Mutating a nanobody against a Stenotrophomonas DUF6869 domain-containing protein

Target, a DUF6869 domain-containing protein from Stenotrophomonas: MEFLDRHALASAWVALQSATDGSALQSDSQWSAIQLNMMCIEDPEQAWGSVVEIFELSSDPWVLENLGAGPVETLLGLHGQFALNAIESYMSEKKAFLVVLTHVWRDALSPEVAQGLTSLTKRR

Starting nanobody, numbered sequentially along the chain: EVQLVESGGGLVQPGRSLTLSCAASGFTISGYIMGWYRQAPGKQRELVAAIQNGGTLYADSVKGRFTISRDNAKNSIYLQMNSLRPEDTALYYCAALISSTAQKYWGQGTQVTVSS

Folding the sequences together gives this model.
Amino acid sequence: MEFLDRHALASAWVALQSATDGSALQSDSQWSAIQLNMMCIEDPEQAWGSVVEIFELSSDPWVLENLGAGPVETLLGLHGQFALNAIESYMSEKKAFLVVLTHVWRDALSPEVAQGLTSLTKRR
Amino acid sequence: EVQLVESGGGLVQPGRSLTLSCAASGFTISGYIMGWYRQAPGKQRELVAAIQNGGTLYADSVKGRFTISRDNAKNSIYLQMNSLRPEDTALYYCAALISSTAQKYWGQGTQVTVSS
Repeated sequence: MEFLDRHALASAWVALQSATDGSALQSDSQWSAIQLNMMCIEDPEQAWGSVVEIFELSSDPWVLENLGAGPVETLLGLHGQFALNAIESYMSEKKAFLVVLTHVWRDALSPEVAQGLTSLTKRR
Repeated sequence: EVQLVESGGGLVQPGRSLTLSCAASGFTISGYIMGWYRQAPGKQRELVAAIQNGGTLYADSVKGRFTISRDNAKNSIYLQMNSLRPEDTALYYCAALISSTAQKYWGQGTQVTVSS
């Protein structure tokens, strides 16, 4: 089932990153990580929209690190050309997104996608 | 080779319960997203429930009636389906979402039919 409320998903995902193990906040927010991970596999356009929403909701370095090492890396690994195009388009207006890309593990990506990502991060 | 084998489907009356099982081989299920999907006649395949390390996700239509669980020792997942309704009639698939291979893996499905 696709989650229809992007803001609720993004808010729960952000909250989850700072939730204490065993807390009610963790229990109430864990669904968001599963749903976003599944969207990265099954619905990359909705997953990307949610990544953008998360980035715009939080400047917390821990949140941004997990965003890059989690769903952004997953999108690049599974839907590489789609993800590269989406990132390039977004960064033309939101250059600050570069910080998220610094957390993507390039060894997990195809050589072609890794090169594309390098081009994006080196050019601006 | 990665394989997922579902079992436990059948014909049941409305209001009854059924437990589906999915045994995985060729990989260790811990840490990966495992899920149950279903496809009713004439409809698109839809997510029913998913589980990943300490968390679960349910379709709204099954919340409170269905429970997904995982047994890492048996390399298996389960779907406990309570209070079954005719609209739960579908072919149920086990799925593994293995990000390290960029692959989704499917079982062949087990039929659940809820009918008077």

All structures here are computed, and every effect on binding is a prediction that no experiment has checked.

1. Problem: The binder's Gly55, in CDR2, only grazes target Gln30 and Ile34. What does p.Gly55Gln do? Solution: It is predicted to impair binding, so the starting nanobody remains the working design. The variant cannot be placed reliably on the target, leaving its contacts unknown. The loop may need glycine's small size or backbone freedom.

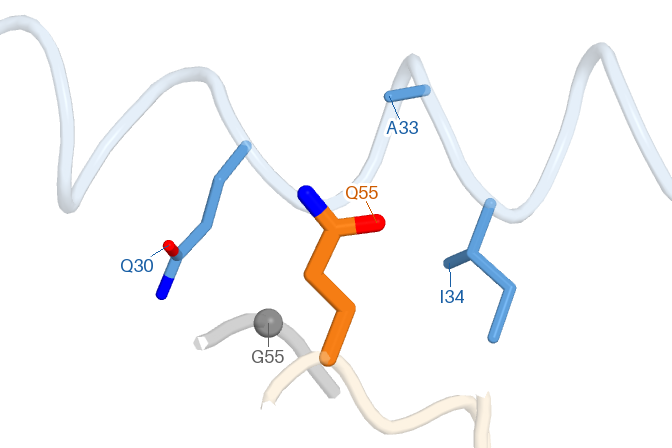
Binder mutation p.Gly55Gln, with the old residue in gray, the new in orange, and target Gln30, Ala33 and Ile34 in blue. The close-ups each come from a single predicted structure, whose polar contacts are dashed; the text follows the consensus of the predictions, so the two can differ.

2. Problem: In CDR1, Ile33 rests against Asn37 and Met38 on a target helix. How does the similarly sized but polar p.Ile33Asn fare? Solution: The mutation is predicted to impair binding severely and is dropped. No trustworthy model of the complex emerges, but an amide is probably a poor substitute for hydrocarbon beside the target's methionine.

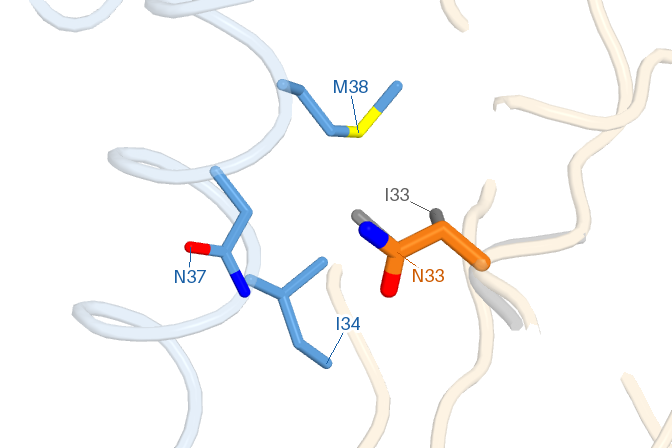
Mutation p.Ile33Asn, overlaid on the earlier pose, with target Ile34, Asn37 and Met38.

3. Problem: Ala102 in CDR3 meets target Leu78. What follows when p.Ala102Met supplies a longer hydrophobic side chain? Solution: This is predicted to impair binding, and alanine stays. The variant's placement is uncertain; there may be too little room for methionine, however well its chemistry matches leucine.

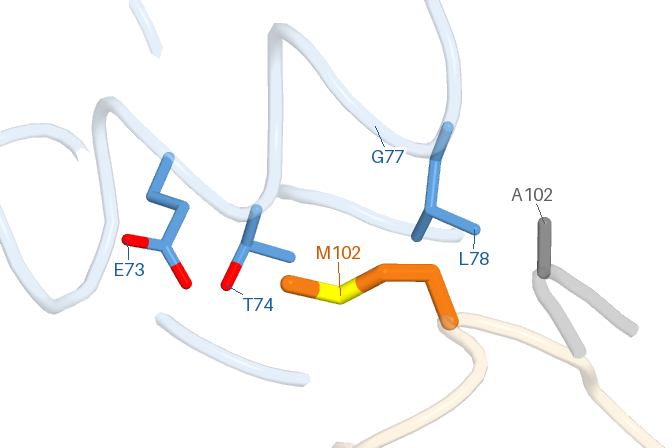
Mutation p.Ala102Met beside target Glu73, Thr74, Gly77 and Leu78.

4. Problem: The pair p.Ile33Val/p.Ala102Leu shortens the binder residue touching target Asn37 and Met38 and enlarges the one touching target Leu78. What is the net effect? Solution: Together they are predicted to impair binding, and neither is kept. Without a dependable pose, lost packing at the first site and crowding at the second are both possible, and this design cannot separate them.

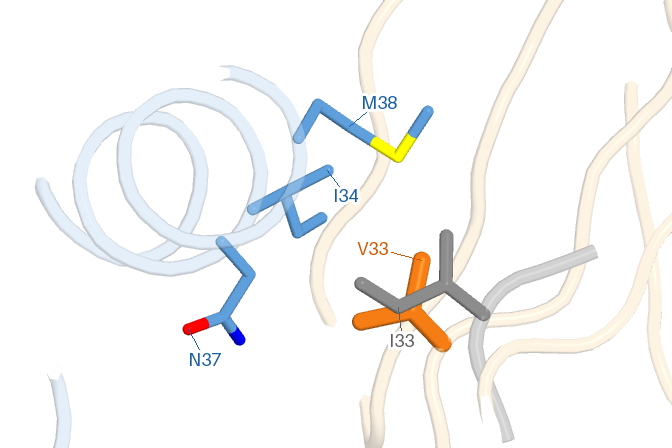
The p.Ile33Val half of the pair, with target Ile34, Asn37 and Met38.

5. Problem: Leu57 of CDR2 lies against Ile34 and Gln35 of the target helix. What happens with the small, polar replacement p.Leu57Ser? Solution: Predicted binding is greatly impaired, and the working design stands. The new contacts cannot be read with confidence, though serine would presumably leave uncovered the nonpolar surface that leucine shields from water.

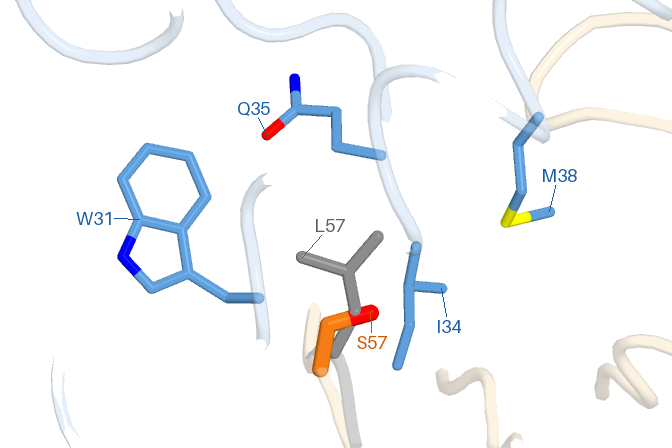
Mutation p.Leu57Ser, superimposed on the earlier pose, near target Trp31, Ile34, Gln35 and Met38.

6. Problem: Gln52 in CDR2 leans on target Ile34 and hydrogen bonds to target Asn37. Tyrosine can also pack and hydrogen bond, so how does p.Gln52Tyr compare? Solution: It is predicted to impair binding sharply and is discarded. No clear binding arrangement is found. The rigid ring may be too bulky here, or may hold its hydroxyl away from where glutamine's amide sits.

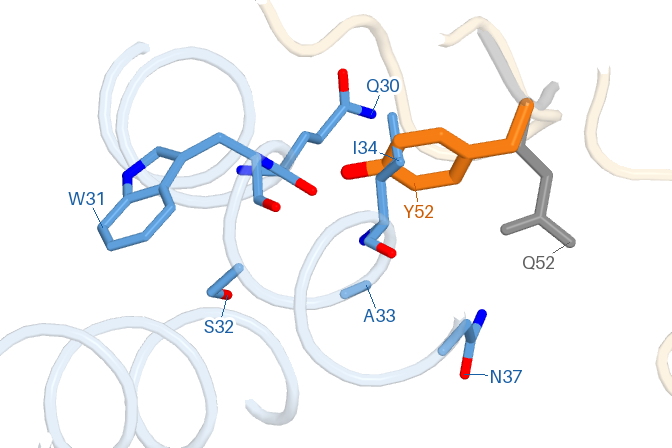
Mutation p.Gln52Tyr, overlaid on the earlier pose, with target Gln30 through Ile34 and Asn37.

7. Problem: Lys104 in CDR3 lies along target Glu42 and forms a salt bridge with it. What comes of exchanging the charge for a ring in p.Lys104Tyr? Solution: Binding is predicted to stay about the same, and the working design keeps lysine. Tyr104 trades the target's Glu42 for its Ile41. Elsewhere, binder Ile33 shifts from target Met38 to Ile34, and binder Gln52 gains a hydrogen bond to target Gln30. These new contacts may offset the lost salt bridge.

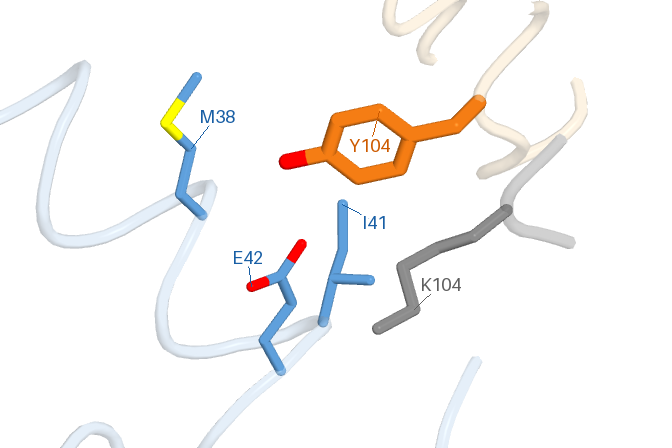
Mutation p.Lys104Tyr with target Met38, Ile41 and Glu42.

8. Problem: The mutation p.Leu57Val keeps a hydrophobic residue where the binder meets target Ile34 and Gln35. How does valine serve? Solution: It is predicted to impair binding heavily, so leucine stays. The complex is too uncertain to inspect. Taken with the serine result, this suggests that leucine's reach and shape matter, since valine is shorter and branches closer to the backbone.

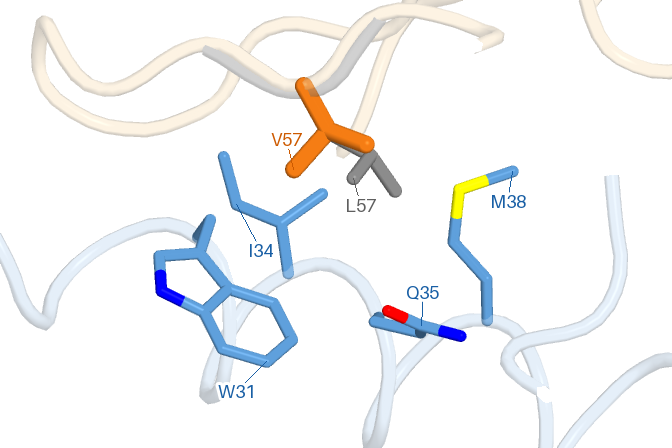
Mutation p.Leu57Val, set on the earlier pose, beside target Trp31, Ile34, Gln35 and Met38.

9. Problem: On its own, p.Ile33Val trims one carbon from the binder side chain resting on target Asn37 and Met38. Does that register? Solution: Even this trim is predicted to impair binding, and it is not adopted. No reliable pose shows why, but isoleucine's extra carbon may complete the fit. This mutation could therefore account for design 4 without any contribution from its partner.

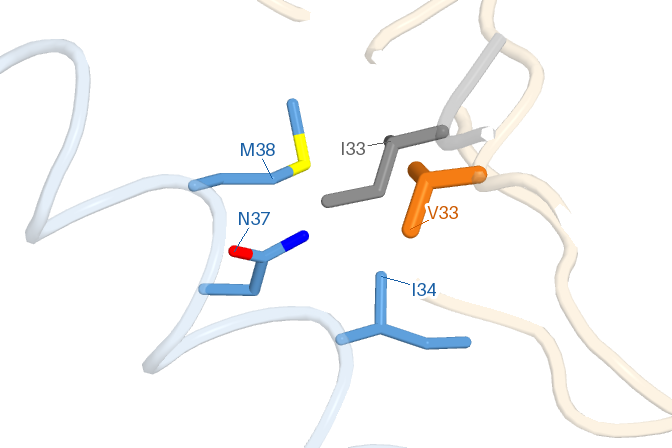
Mutation p.Ile33Val facing target Ile34, Asn37 and Met38.

10. Problem: Ile98 in CDR3 makes no consistent contact with the target. What, if anything, does p.Ile98Ser change? Solution: It is predicted to improve binding and enters the working design. Ser98 itself only brushes target Ile41, but its binder neighbors gain packing, Leu97 against target Glu42 and Ser99 against target Ile41. Removing a bulky side chain may let the loop settle closer to the helix.

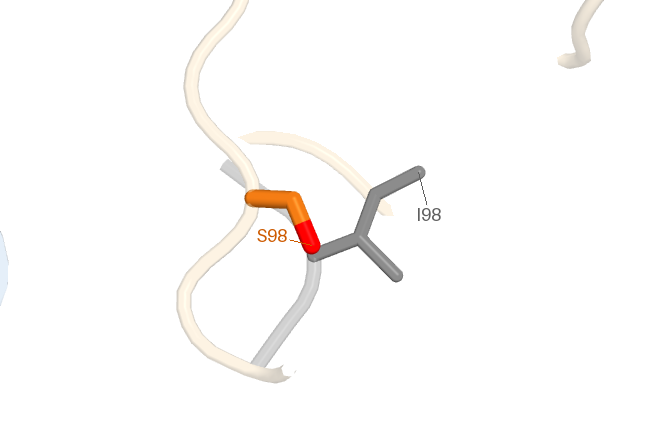
Mutation p.Ile98Ser, with no target residue near enough to draw.

11. Problem: Gly54 in CDR2 skims target Gln30. How does adding a negative charge through p.Gly54Asp play out? Solution: Predicted binding is essentially unchanged, and glycine is retained. Asp54 makes the same glancing contact, so its carboxylate probably stays in water, where it adds little and costs little.

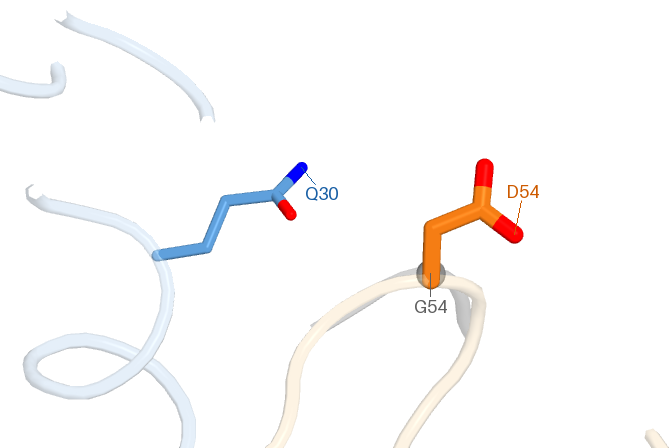
Mutation p.Gly54Asp next to target Gln30.

12. Problem: Binder Gln52 touches target Ile34 and hydrogen bonds to target Asn37. What results from p.Gln52Met, which offers similar length without the amide? Solution: The swap is predicted to impair binding and is set aside. Met52 still meets target Ile34, but the hydrogen bond is gone, and binder Ser99 loses its packing against target Ile41. A well-placed polar tip appears to matter alongside length.

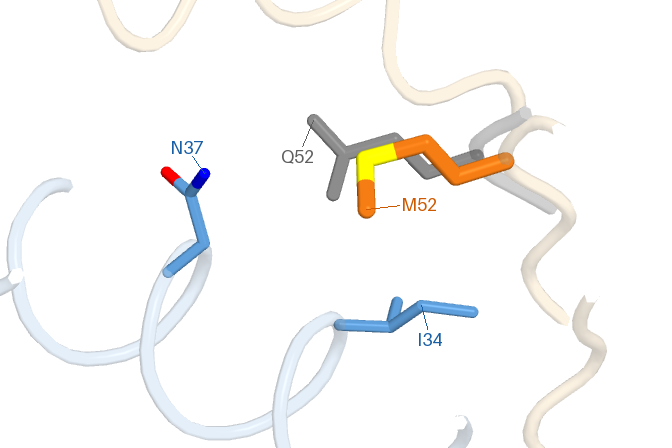
Mutation p.Gln52Met with target Ile34 and Asn37.

13. Problem: With p.Ile33Met, a longer, flexible hydrophobic chain replaces the binder's branched one against target Asn37 and Met38. Which way does the prediction go? Solution: Methionine is predicted to impair binding severely, and isoleucine remains. The variant has no convincing pose. Since asparagine and valine also fall short, the site seems to select for isoleucine's particular shape.

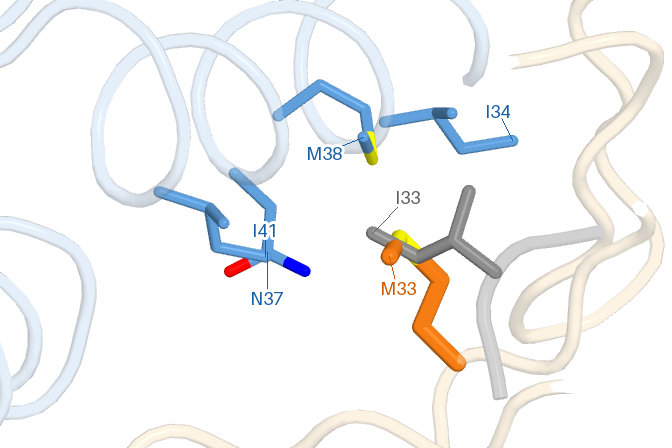
Mutation p.Ile33Met among target Ile34, Asn37, Met38 and Ile41.

14. Problem: Ser99 in CDR3 sits against target Ile41. What is the effect of the larger, nonpolar p.Ser99Leu? Solution: This mutation is predicted to improve binding, and it joins Ser98 in the working design. Leu99 keeps the contact with target Ile41 and extends to target Asn37. It likely buries more of the helix surface than serine can, while giving the target's isoleucine a hydrophobic partner.

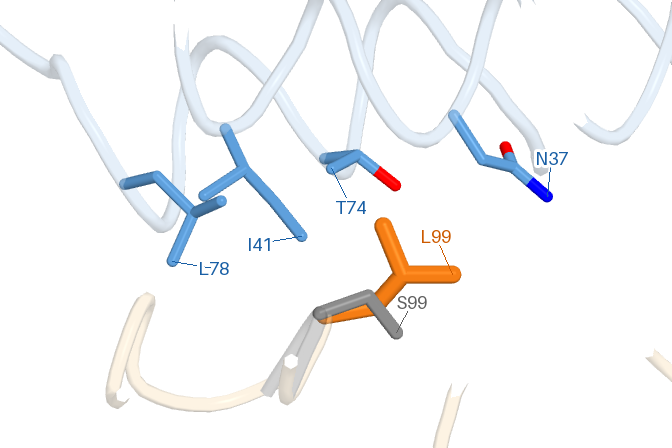
Mutation p.Ser99Leu with target Asn37, Ile41, Thr74 and Leu78.

15. Problem: The pair p.Gln52Asn/p.Ala102Leu shortens the binder side chain that meets target Ile34 and Asn37 and adds bulk beside target Leu78. How does the combination do? Solution: Predicted binding is strongly impaired, and both mutations are left behind. The contacts are unresolved. The shorter amide may miss its hydrogen bond, or leucine may crowd CDR3, but neither mutation is tested alone.

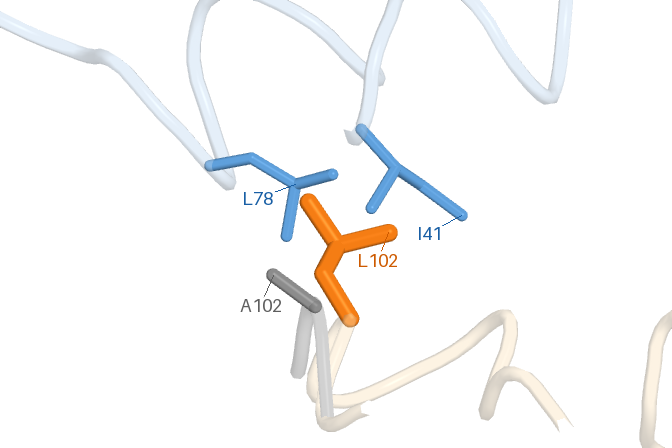
The p.Ala102Leu half of the pair, overlaid on the earlier pose, with target Ile41 and Leu78.

16. Problem: Thr28 in CDR1 has no lasting contact with the target, while binder Ala102 rests on target Leu78. What happens when p.Thr28Ala/p.Ala102Gly shrinks both? Solution: The pair is predicted to improve binding, and both pass into the working design. Ala28 still makes no regular contact, and Gly102 lightly touches target Ile41 and Leu78. These contacts do not explain the gain. Glycine might relax CDR3, but the credit cannot be assigned to either mutation.

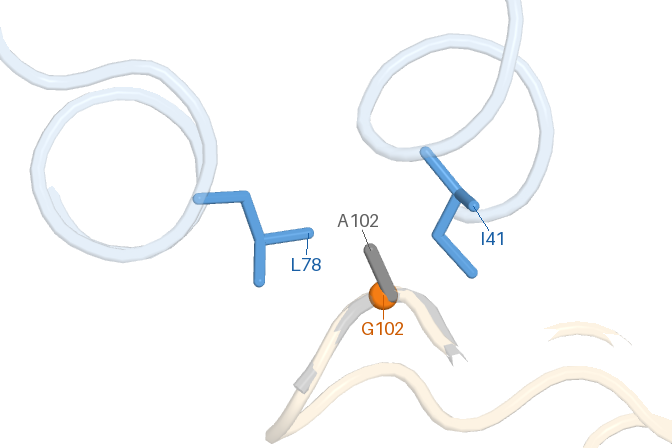
The p.Ala102Gly half of the pair, near target Ile41 and Leu78.

17. Problem: In the working design, Lys104 still lies against target Glu42, though now without a clear salt bridge. What does p.Lys104Leu bring? Solution: It is predicted to impair binding greatly, so lysine is kept. No credible pose is available. Tyrosine's neutral result in an earlier background suggests that lost charge is not the whole story; leucine may lack the reach and polar end that the other two offer near a glutamate.

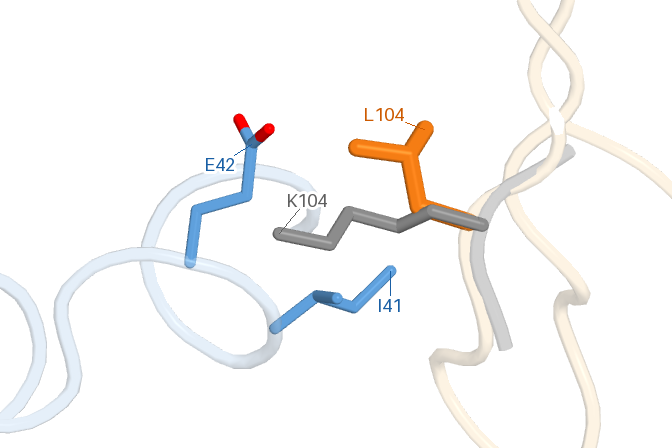
Mutation p.Lys104Leu, superimposed on the earlier pose, with target Ile41 and Glu42.

18. Problem: Binder Leu57 now nestles among target Met1, Trp31, Ile34 and Gln35, and Ser100 in CDR3 just reaches target Leu78. Where does p.Leu57Asp/p.Ser100Thr lead? Solution: The pair is predicted to impair binding severely and is not carried forward. Its placement is unreliable. A charge in a largely nonpolar patch is a plausible cause, consistent with the other replacements of Leu57, although the threonine may contribute.

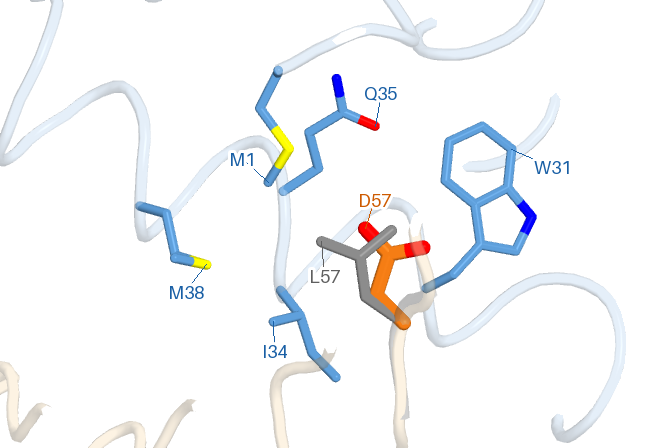
The p.Leu57Asp half of the pair, set on the earlier pose, with target Met1, Trp31, Ile34, Gln35 and Met38.

The best overall is design 16, which carries p.Thr28Ala/p.Ile98Ser/p.Ser99Leu/p.Ala102Gly. Its interface is modeled with confidence, and its mutations together are predicted to improve binding greatly over the start.

Final nanobody: EVQLVESGGGLVQPGRSLTLSCAASGFAISGYIMGWYRQAPGKQRELVAAIQNGGTLYADSVKGRFTISRDNAKNSIYLQMNSLRPEDTALYYCAALSLSTGQKYWGQGTQVTVSS

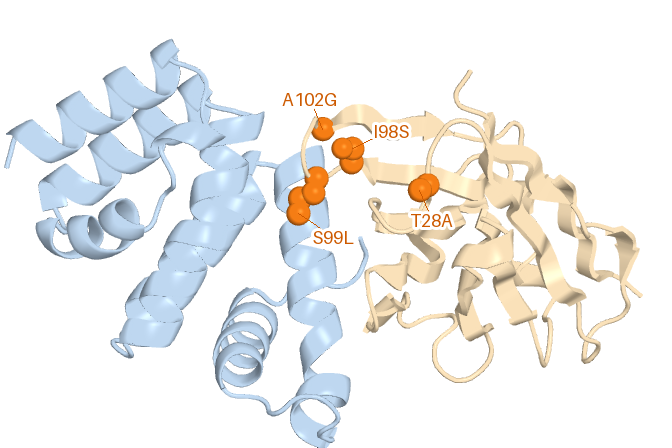
The whole final complex, with the target in pale blue, the binder in pale orange and the side chains that differ from the start as orange spheres.

The predictions favor a binder that covers the target's helical face from Ile34 to Glu42 with closely fitted, mostly hydrophobic side chains. That means isoleucine at binder position 33 against target Asn37 and Met38, leucine at binder position 57 against the patch around target Ile34, and glutamine at binder position 52 to hydrogen bond with target Asn37. The binder's Leu47, Ala50 and Leu97 also surround target Met38, though no mutation tests them.

In CDR3, the predictions favor a small serine at 98 and a leucine at 99, which in the final model reaches target Asn37, Ile41 and Thr74. Binder position 102 appears best kept small, with glycine supported only together with Ala28, and position 104 suits a long side chain with a polar end. The framework's Glu46 and Asp60 lie near the like-charged target Glu2, a possible repulsion that remains unexplored.

The changes the predictions discourage are shortening binder Leu57 or making it polar, reshaping Ile33, replacing the amide of Gln52, adding bulk at 102 and putting leucine at 104.